Mutational refinement of a nanobody against UPF0102 protein BN491_01312

The target is the UPF0102 protein BN491_01312 from Eubacteriales.

Target sequence: MERLNIENGSKQQRIGARGERLARLYLRLHGYRILQRNYRVAHKEIDIIAKKGSTVAFVEVKTALDSKELPPMLRVGSAKRANMAYAAKYFAANYRQKAVYYRFDIIEVILSEHKIRHIENAFTI

Starting nanobody, numbered sequentially along the chain: QVQLVESGGGLVQAGGSLRLSCAASGIIYIFEAYGWYRQAPGKERELVAGIQIFIGTTYYADSVKGRFTISRDNAKNTVYLQMNSLKPEDTAVYYCAALSVDESDDDYWGQGTQVTVSS

Predicted structure:
């Protein structure tokens, strides 16, 4: 188990990738359509862009092996918020649909506890 | 190879009940979720009920909440949809889907089973 991480990439990359896949399934099963994954503009990234009804959510996925590694009540730092806002504004300019609302969400995935927590409107710009 | 076979559809009067079954065979351990979808004539396919294995919880569309129940029998590799208090608006082809977390993005779908609810 531990030796696989050296040959197939870092353990943290594999944990993050699984968390993102689980978050996408969670969103799909909650009525979202996935519009983009790993959306990048000028080296700035949004993990998931998803739509439900008239709302488009820009989602940051935070994955940890257990809850001690993930401080769920911490705000997303100002630099990360600025990066997401930049990419989100670019997406919104090209999406151009009337009556669409935009928000920023966090999905927390705790692998050892088999838990997913979706925090809608986790921050504003 | 993965196969999903739905059964249990048919004609029923409003207020009646049906139980749909979805038997999965093949390489099924790669799936993290199962869902029941339906498609009425002239409408888009919609998720009706789902179960995510990782968190062990279920999802229901608002239109069926309290009337439909999704369940899974791991030993038989079978997913069920118990449909109670059926309405004419529930008339559709019902599809079972198996949702994978691998990078292929391919979901697996059954061929569908018709449910018709007469008034």
């Amino acid at each position: 188990m531990e030796r696989l991480n050296i040959e197939n990439g870092s353990k943290q990359q594999r944990i993050g990738a699984r968390g993102e896949r689980l978050a996408r399934l969670y969103l799909r099963l909650h009525g979202y359509r996935i519009l983009q994954r790993n959306y990048r503009v000028a080296h700035k990234e949004i993990d998931i862009i998803a739509k439900k009804g008239s709302t488009v959510a820009f989602v940051e996925v935070k994955t940890a092996l257990d809850s001690k590694e993930l401080p769920p009540m911490l705000r997303v730092g100002s630099a990360k918020r600025a990066n997401m806002a930049y990419a989100a504004k670019y997406f919104a300019a090209n999406y151009r649909q009337k009556a669409v609302y935009y928000r920023f969400d966090i999905i927390e995935v705790i692998l050892s506890e088999h838990k997913i927590r979706h925090i809608e409107n986790a921050f504003t710009i | 190879q993965v196969q999903l076979v739905e059964s249990g559809g048919g004609l029923v009067q409003a207020g009646g009940s049906l139980r749909l079954s979805c038997a999965a065979s093949g390489i099924i351990y790669i799936f993290e979720a199962y869902g029941w979808y339906r498609q009425a004539p002239g409408k888009e396919r919609e998720l009706v009920a789902g179960i995510q294995i990782f968190i062990g919880t279920t999802y229901y569309a608002d239109s069926v909440k309290g009337r439909f129940t999704i369940s899974r029998d791991n030993a038989k590799n079978t997913v069920y949809l118990q449909m109670n208090s059926l309405k004419p608006e529930d008339t559709a082809v019902y599809y079972c889907a198996a949702l994978s977390v691998d990078e292929s993005d391919d979901d697996y779908w059954g061929q569908g089973t018709q449910v018709t609810v007469s008034s």

All structures and binding outcomes described here are computed, not measured.

The first round makes L99P in the binder's CDR3, and is predicted to impair binding severely. Leu99 lies against Leu25, Arg28 and Leu29 on a target helix, whereas the proline variant cannot be placed reliably on the target. Proline has less reach and restricts the backbone, so it may both remove hydrophobic contact and distort the loop. The starting design remains the incumbent, the best so far.

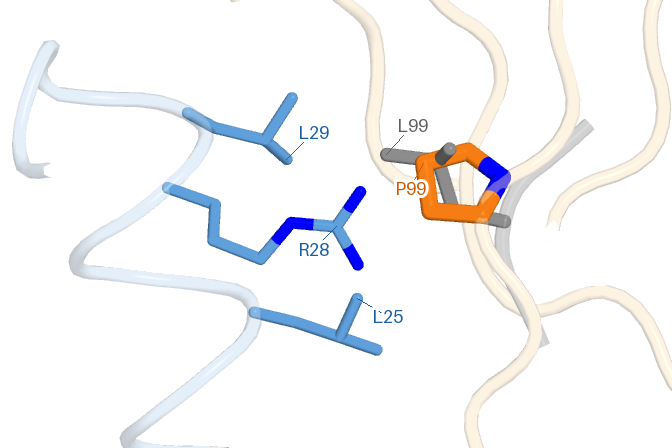
L99P laid onto the earlier pose beside target Leu25, Arg28 and Leu29, with the old side chain gray, the new one orange and target residues blue. The close-ups each come from a single predicted structure, whose polar contacts are dashed; the text counts only contacts that most of the models share.

The second round, V101A in CDR3, is predicted to improve binding. Alanine still touches target Arg21, although the backbone hydrogen bond to it is lost. In CDR2, binder Gln52 gains target Leu25, binder Ile55 gains target His114, and binder Phe54 exchanges target Ile116 for Arg18. The smaller side chain may let the loops settle differently. This variant becomes the incumbent.

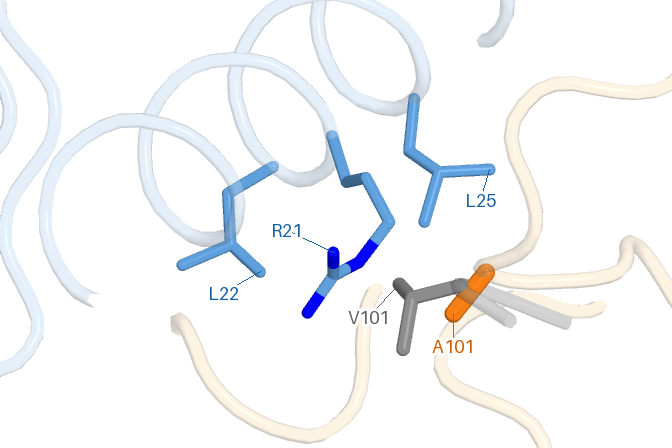
V101A with target Arg21, Leu22 and Leu25.

In the third round, L99F leaves predicted binding about the same. The incumbent's leucine contacts target Arg28 and Leu29, while phenylalanine contacts Leu25 and Arg28. This stretch of helix appears to accept either large hydrophobic residue, and the mutation is not kept.

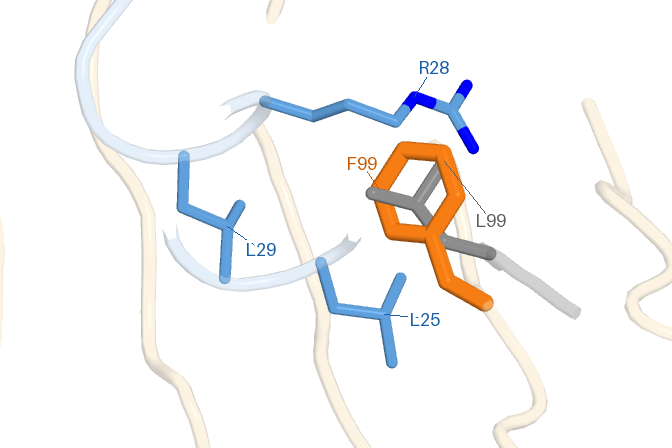
L99F with target Leu25, Arg28 and Leu29.

The fourth round pairs I51L with F54G in CDR2, a combination predicted to impair binding greatly. Binder Ile51 only grazes target Leu29, but Phe54 sits among target Arg18, Leu22, Leu111 and His114, with a backbone hydrogen bond to His114. The variant has no dependable binding mode and is discarded. Loss of the ring is the likelier cause, though this round cannot separate the two mutations.

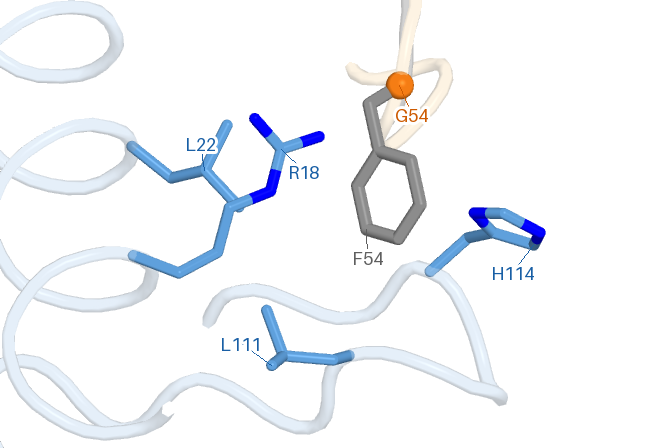
F54G with target Arg18, Leu22, Leu111 and His114.

Together, I55Q and L99T in the fifth round are predicted to impair binding severely. In the incumbent, Ile55 rests on target His114 and Ile116, and Leu99 on target Arg28 and Leu29. Both become polar, and no credible complex emerges. Weaker hydrophobic packing at either site could be responsible, and neither mutation is retained.

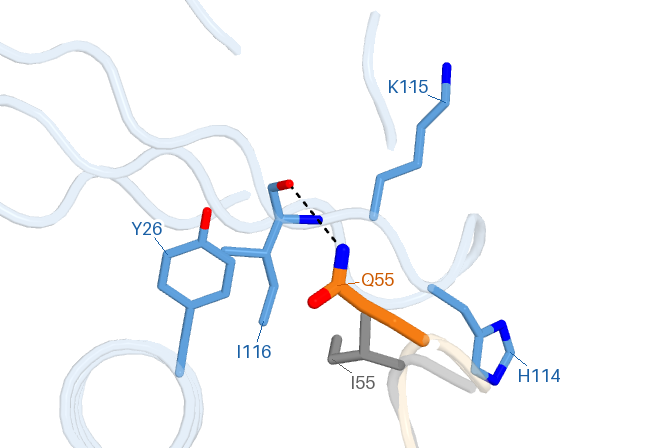
I55Q with target Tyr26, His114, Lys115 and Ile116.

The sixth round introduces E32Y in CDR1, with a large predicted impairment of binding. Binder Glu32 touches target Leu25 in the incumbent and forms a salt bridge with target Arg18 in the starting design. Tyrosine removes the charge and adds bulk, either of which might matter, but there is no trustworthy pose to examine. Glutamate stays.

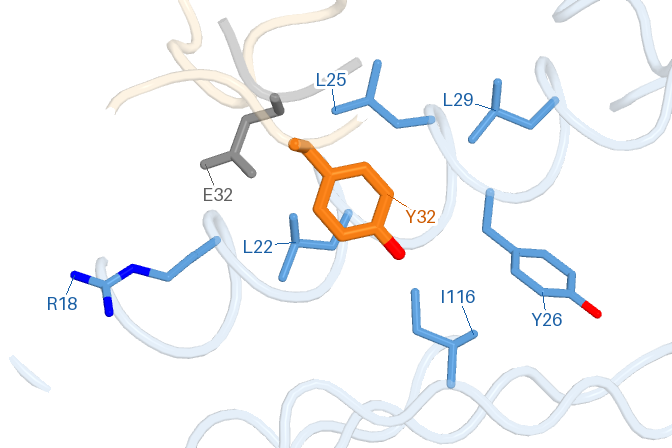
E32Y with target residues including Arg18, Leu22 and Leu25.

Made alone in the seventh round, I51L has no appreciable effect on predicted binding. Either side chain scarcely reaches target Leu29, and despite some rearranged contacts elsewhere, the incumbent stands. This tolerance points to F54G as the damaging mutation in the fourth round.

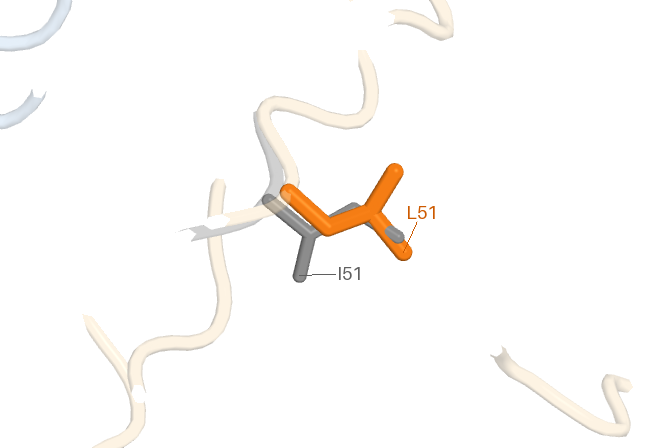
I51L, with no target residue near enough to be drawn.

The eighth round makes D107E in CDR3, and predicted binding is essentially unchanged. Glutamate preserves the salt bridge to target Arg28 and also lies against that residue, while binder Leu99 loses contact with it. Either acid seems adequate here, and Asp107 is retained.

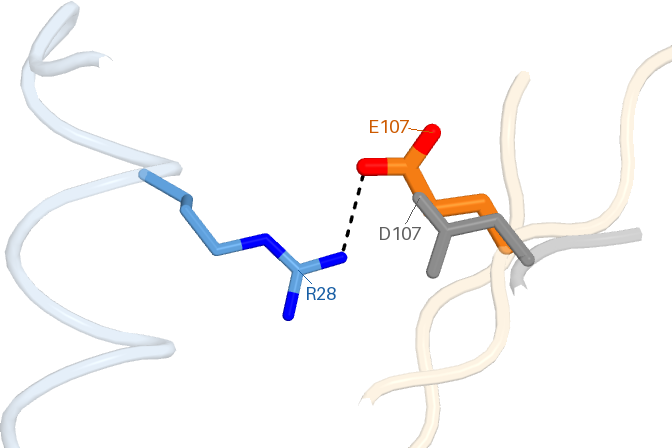
D107E with target Arg28.

In the ninth round, I55D is predicted to impair binding. Aspartate keeps isoleucine's contact with target Ile116 but loses His114, and forms no salt bridge with the target's nearby Lys115. A carboxylate probably pays a cost for shedding water against this partly hydrophobic strand. The mutation is dropped.

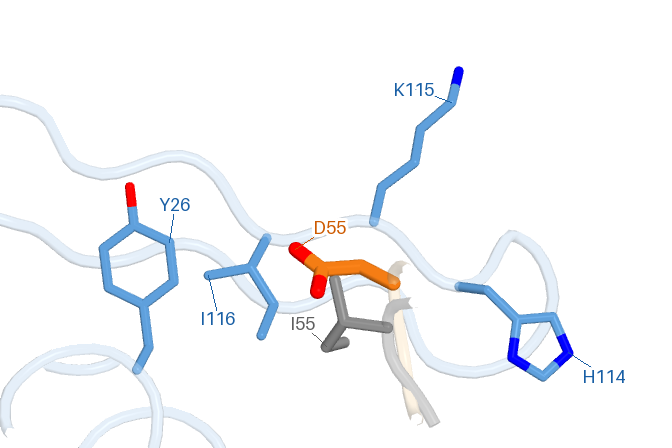
I55D with target Tyr26, His114, Lys115 and Ile116.

The tenth round, F54I, is predicted to impair binding sharply. Phenylalanine spans target Arg18, Leu22, Leu111 and His114, but with isoleucine the nanobody finds no convincing placement. Hydrophobicity alone therefore seems insufficient, and the site probably needs the reach or flat shape of the ring. The incumbent keeps Phe54.

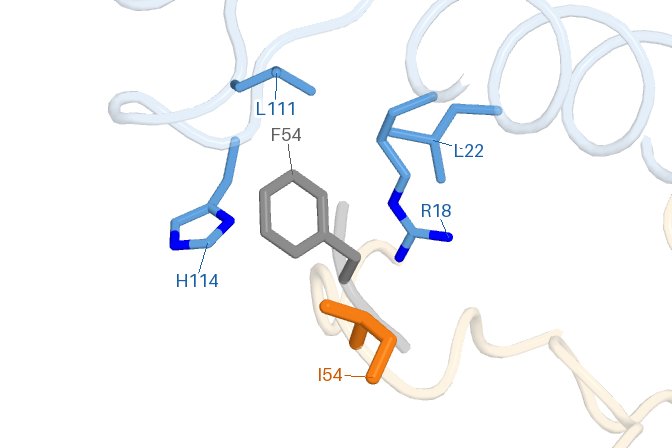
F54I with target Arg18, Leu22, Leu111 and His114.

The eleventh round combines L99F with D105E in CDR3 and is predicted to improve binding. Binder Asp105 has no persistent partner in the incumbent, whereas Glu105, one methylene longer, lies against target Arg21 and forms salt bridges with target Arg24 and Arg37. Phe99 again contacts target Leu25 and Arg28, and among other adjustments, binder Asp102 gains a backbone hydrogen bond to target Arg21. Because L99F alone is neutral, the gain probably comes from the longer acid, although it may depend on having Phe99 present. Both mutations enter the incumbent.

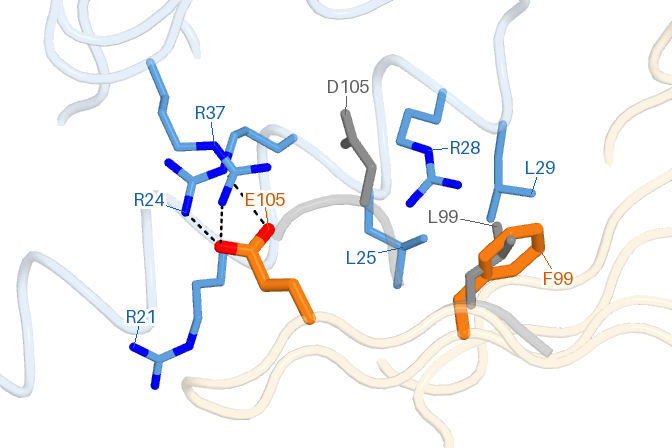
L99F and D105E with target Arg21, Arg24, Leu25, Arg28, Leu29 and Arg37.

With D102L in the twelfth round, predicted binding holds steady. The backbone hydrogen bond to target Arg21 gives way to a glancing contact, suggesting that neither this bond nor the charge at this CDR3 position contributes much. The mutation is not carried forward.

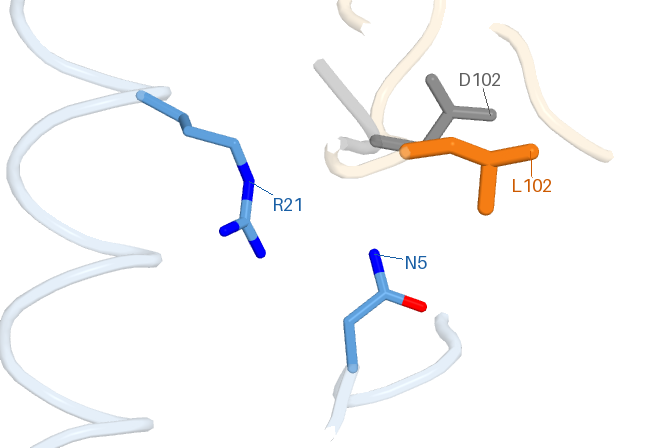
D102L with target Asn5 and Arg21.

The thirteenth round makes D107N, which is predicted to impair binding. Asparagine is close to aspartate in size but neutral, and the salt bridge with target Arg28 dwindles to a marginal contact. Since glutamate is tolerated, negative charge appears to be what matters at this position. The binder keeps Asp107.

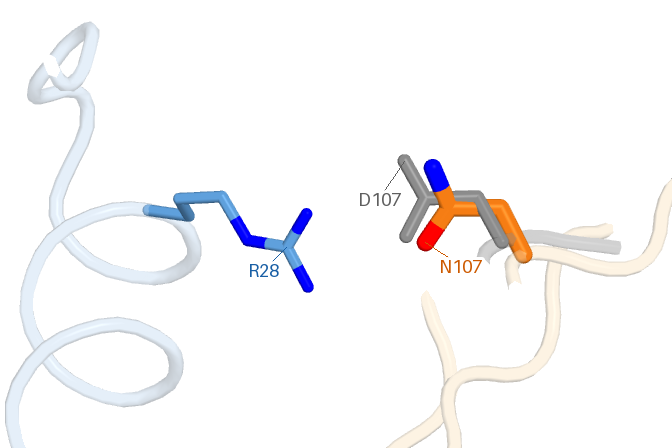
D107N with target Arg28.

In the fourteenth round, E32K and G50D are jointly predicted to impair binding greatly. Binder Lys32 loses the salt bridge to target Arg18 and only brushes Leu25. In CDR2, Asp50 presses on target Leu29, which glycine hardly reaches. The nanobody shifts, and its Gln52 loses both a hydrogen bond to the backbone of target Leu22 and contact with target Tyr26. Charge repulsion and an acid against a leucine are both plausible causes, and the pair is rejected.

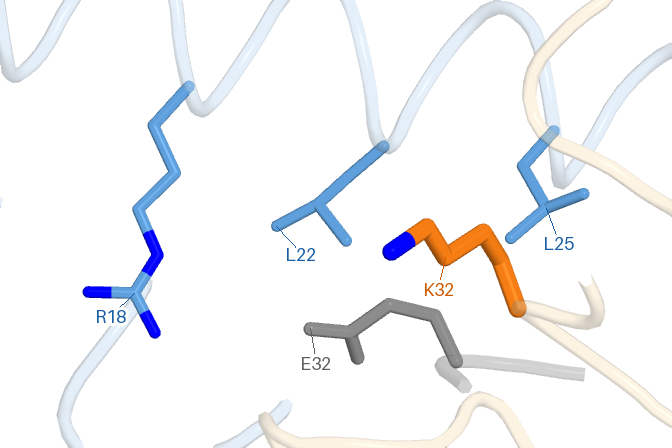
E32K with target Arg18, Leu22 and Leu25.

The fifteenth round couples I55D with E105G, and the predicted impairment of binding is severe. In the incumbent, Ile55 contacts target Tyr26, Lys115 and Ile116, while Glu105 bridges target Arg24 and Arg37. The variant yields no reliable complex and is set aside. I55D alone does less harm, so losing the salt bridges may add to the damage, though that comparison involves an earlier incumbent.

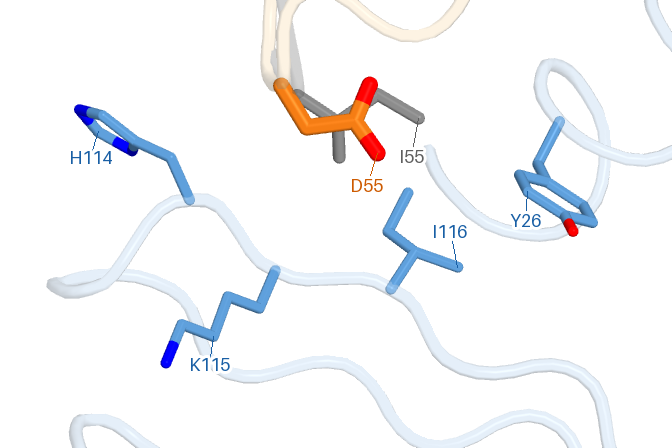
I55D with target Tyr26, His114, Lys115 and Ile116.

The sixteenth round, A33G in CDR1, is predicted to improve binding. Alanine rests against target Leu25 and Leu29, and glycine largely gives up these contacts. In exchange, the binder's framework Leu47 reaches target His30, its Gln52 meets target Leu25, and its Ala101 gains a backbone hydrogen bond to target Arg18. Removing the methyl group may let the helix sit more snugly against the surrounding residues. This variant becomes the incumbent.

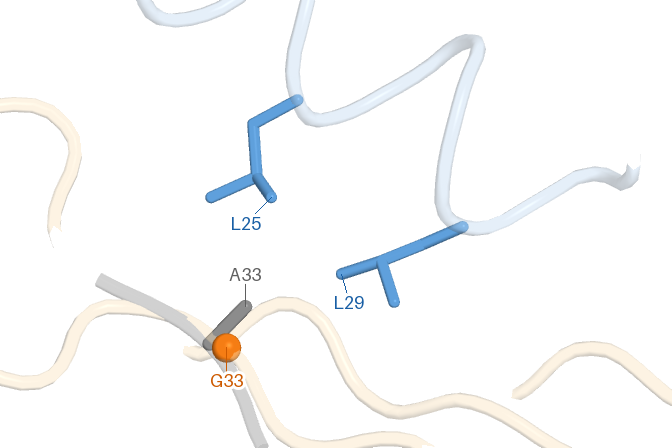
A33G with target Leu25 and Leu29.

In the seventeenth round, G35N in CDR1 is predicted to impair binding strongly. Glycine barely meets target Leu29, whereas asparagine lies against it and hydrogen bonds to its backbone. However, binder Leu47 loses target Leu29, and binder Ala101 loses its bond to target Arg18. The added side chain probably occupies space the helix needs, so Gly35 stays.

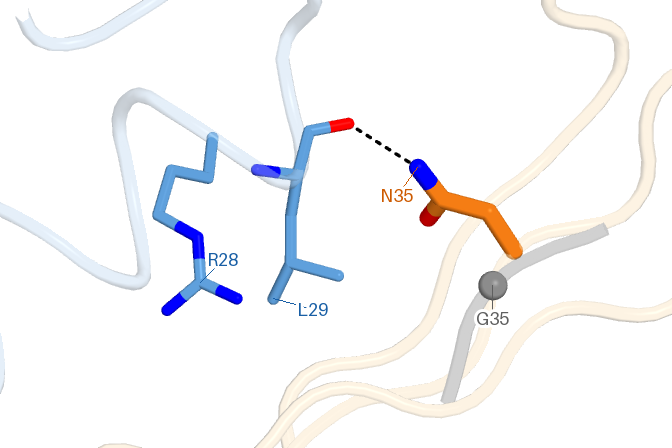
G35N with target Arg28 and Leu29.

The best design overall comes from the sixteenth round and carries A33G, L99F, V101A and D105E. It is predicted to bind far better than the starting nanobody, and its interface is modelled with confidence.

Final sequence: QVQLVESGGGLVQAGGSLRLSCAASGIIYIFEGYGWYRQAPGKERELVAGIQIFIGTTYYADSVKGRFTISRDNAKNTVYLQMNSLKPEDTAVYYCAAFSADESEDDYWGQGTQVTVSS

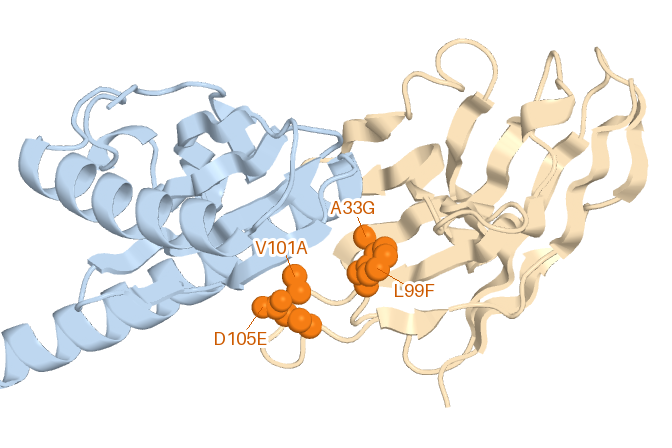
The final complex, with the target pale blue, the binder pale orange and the side chains that differ from the start as orange spheres.

The predictions favor a binder that covers the target's hydrophobic surface and places acids beside the neighboring arginines. Binder position 54 does best with phenylalanine against target Leu22, Leu111, His114 and Ile116, and position 55 with a hydrophobic residue such as isoleucine. Binder position 99 takes leucine or phenylalanine against target Leu25, Arg28 and Leu29. The binder's Leu47, Gln52 and Tyr59 also line this helix, but alternatives to them are untested.

Around this core, the favored binder acids are Glu32 facing target Arg18, Glu105 reaching target Arg24 and Arg37, and either acid at position 107 facing target Arg28. Small residues are preferred where the binder approaches the helix closely: glycine at 33 and 35, and alanine at 101. The predictions argue against removing the ring at 54, charging 55, neutralizing 107, or placing proline at 99, tyrosine at 32 or asparagine at 35. As that last case suggests, a new local contact can cost more than it gains if it disturbs the fit elsewhere.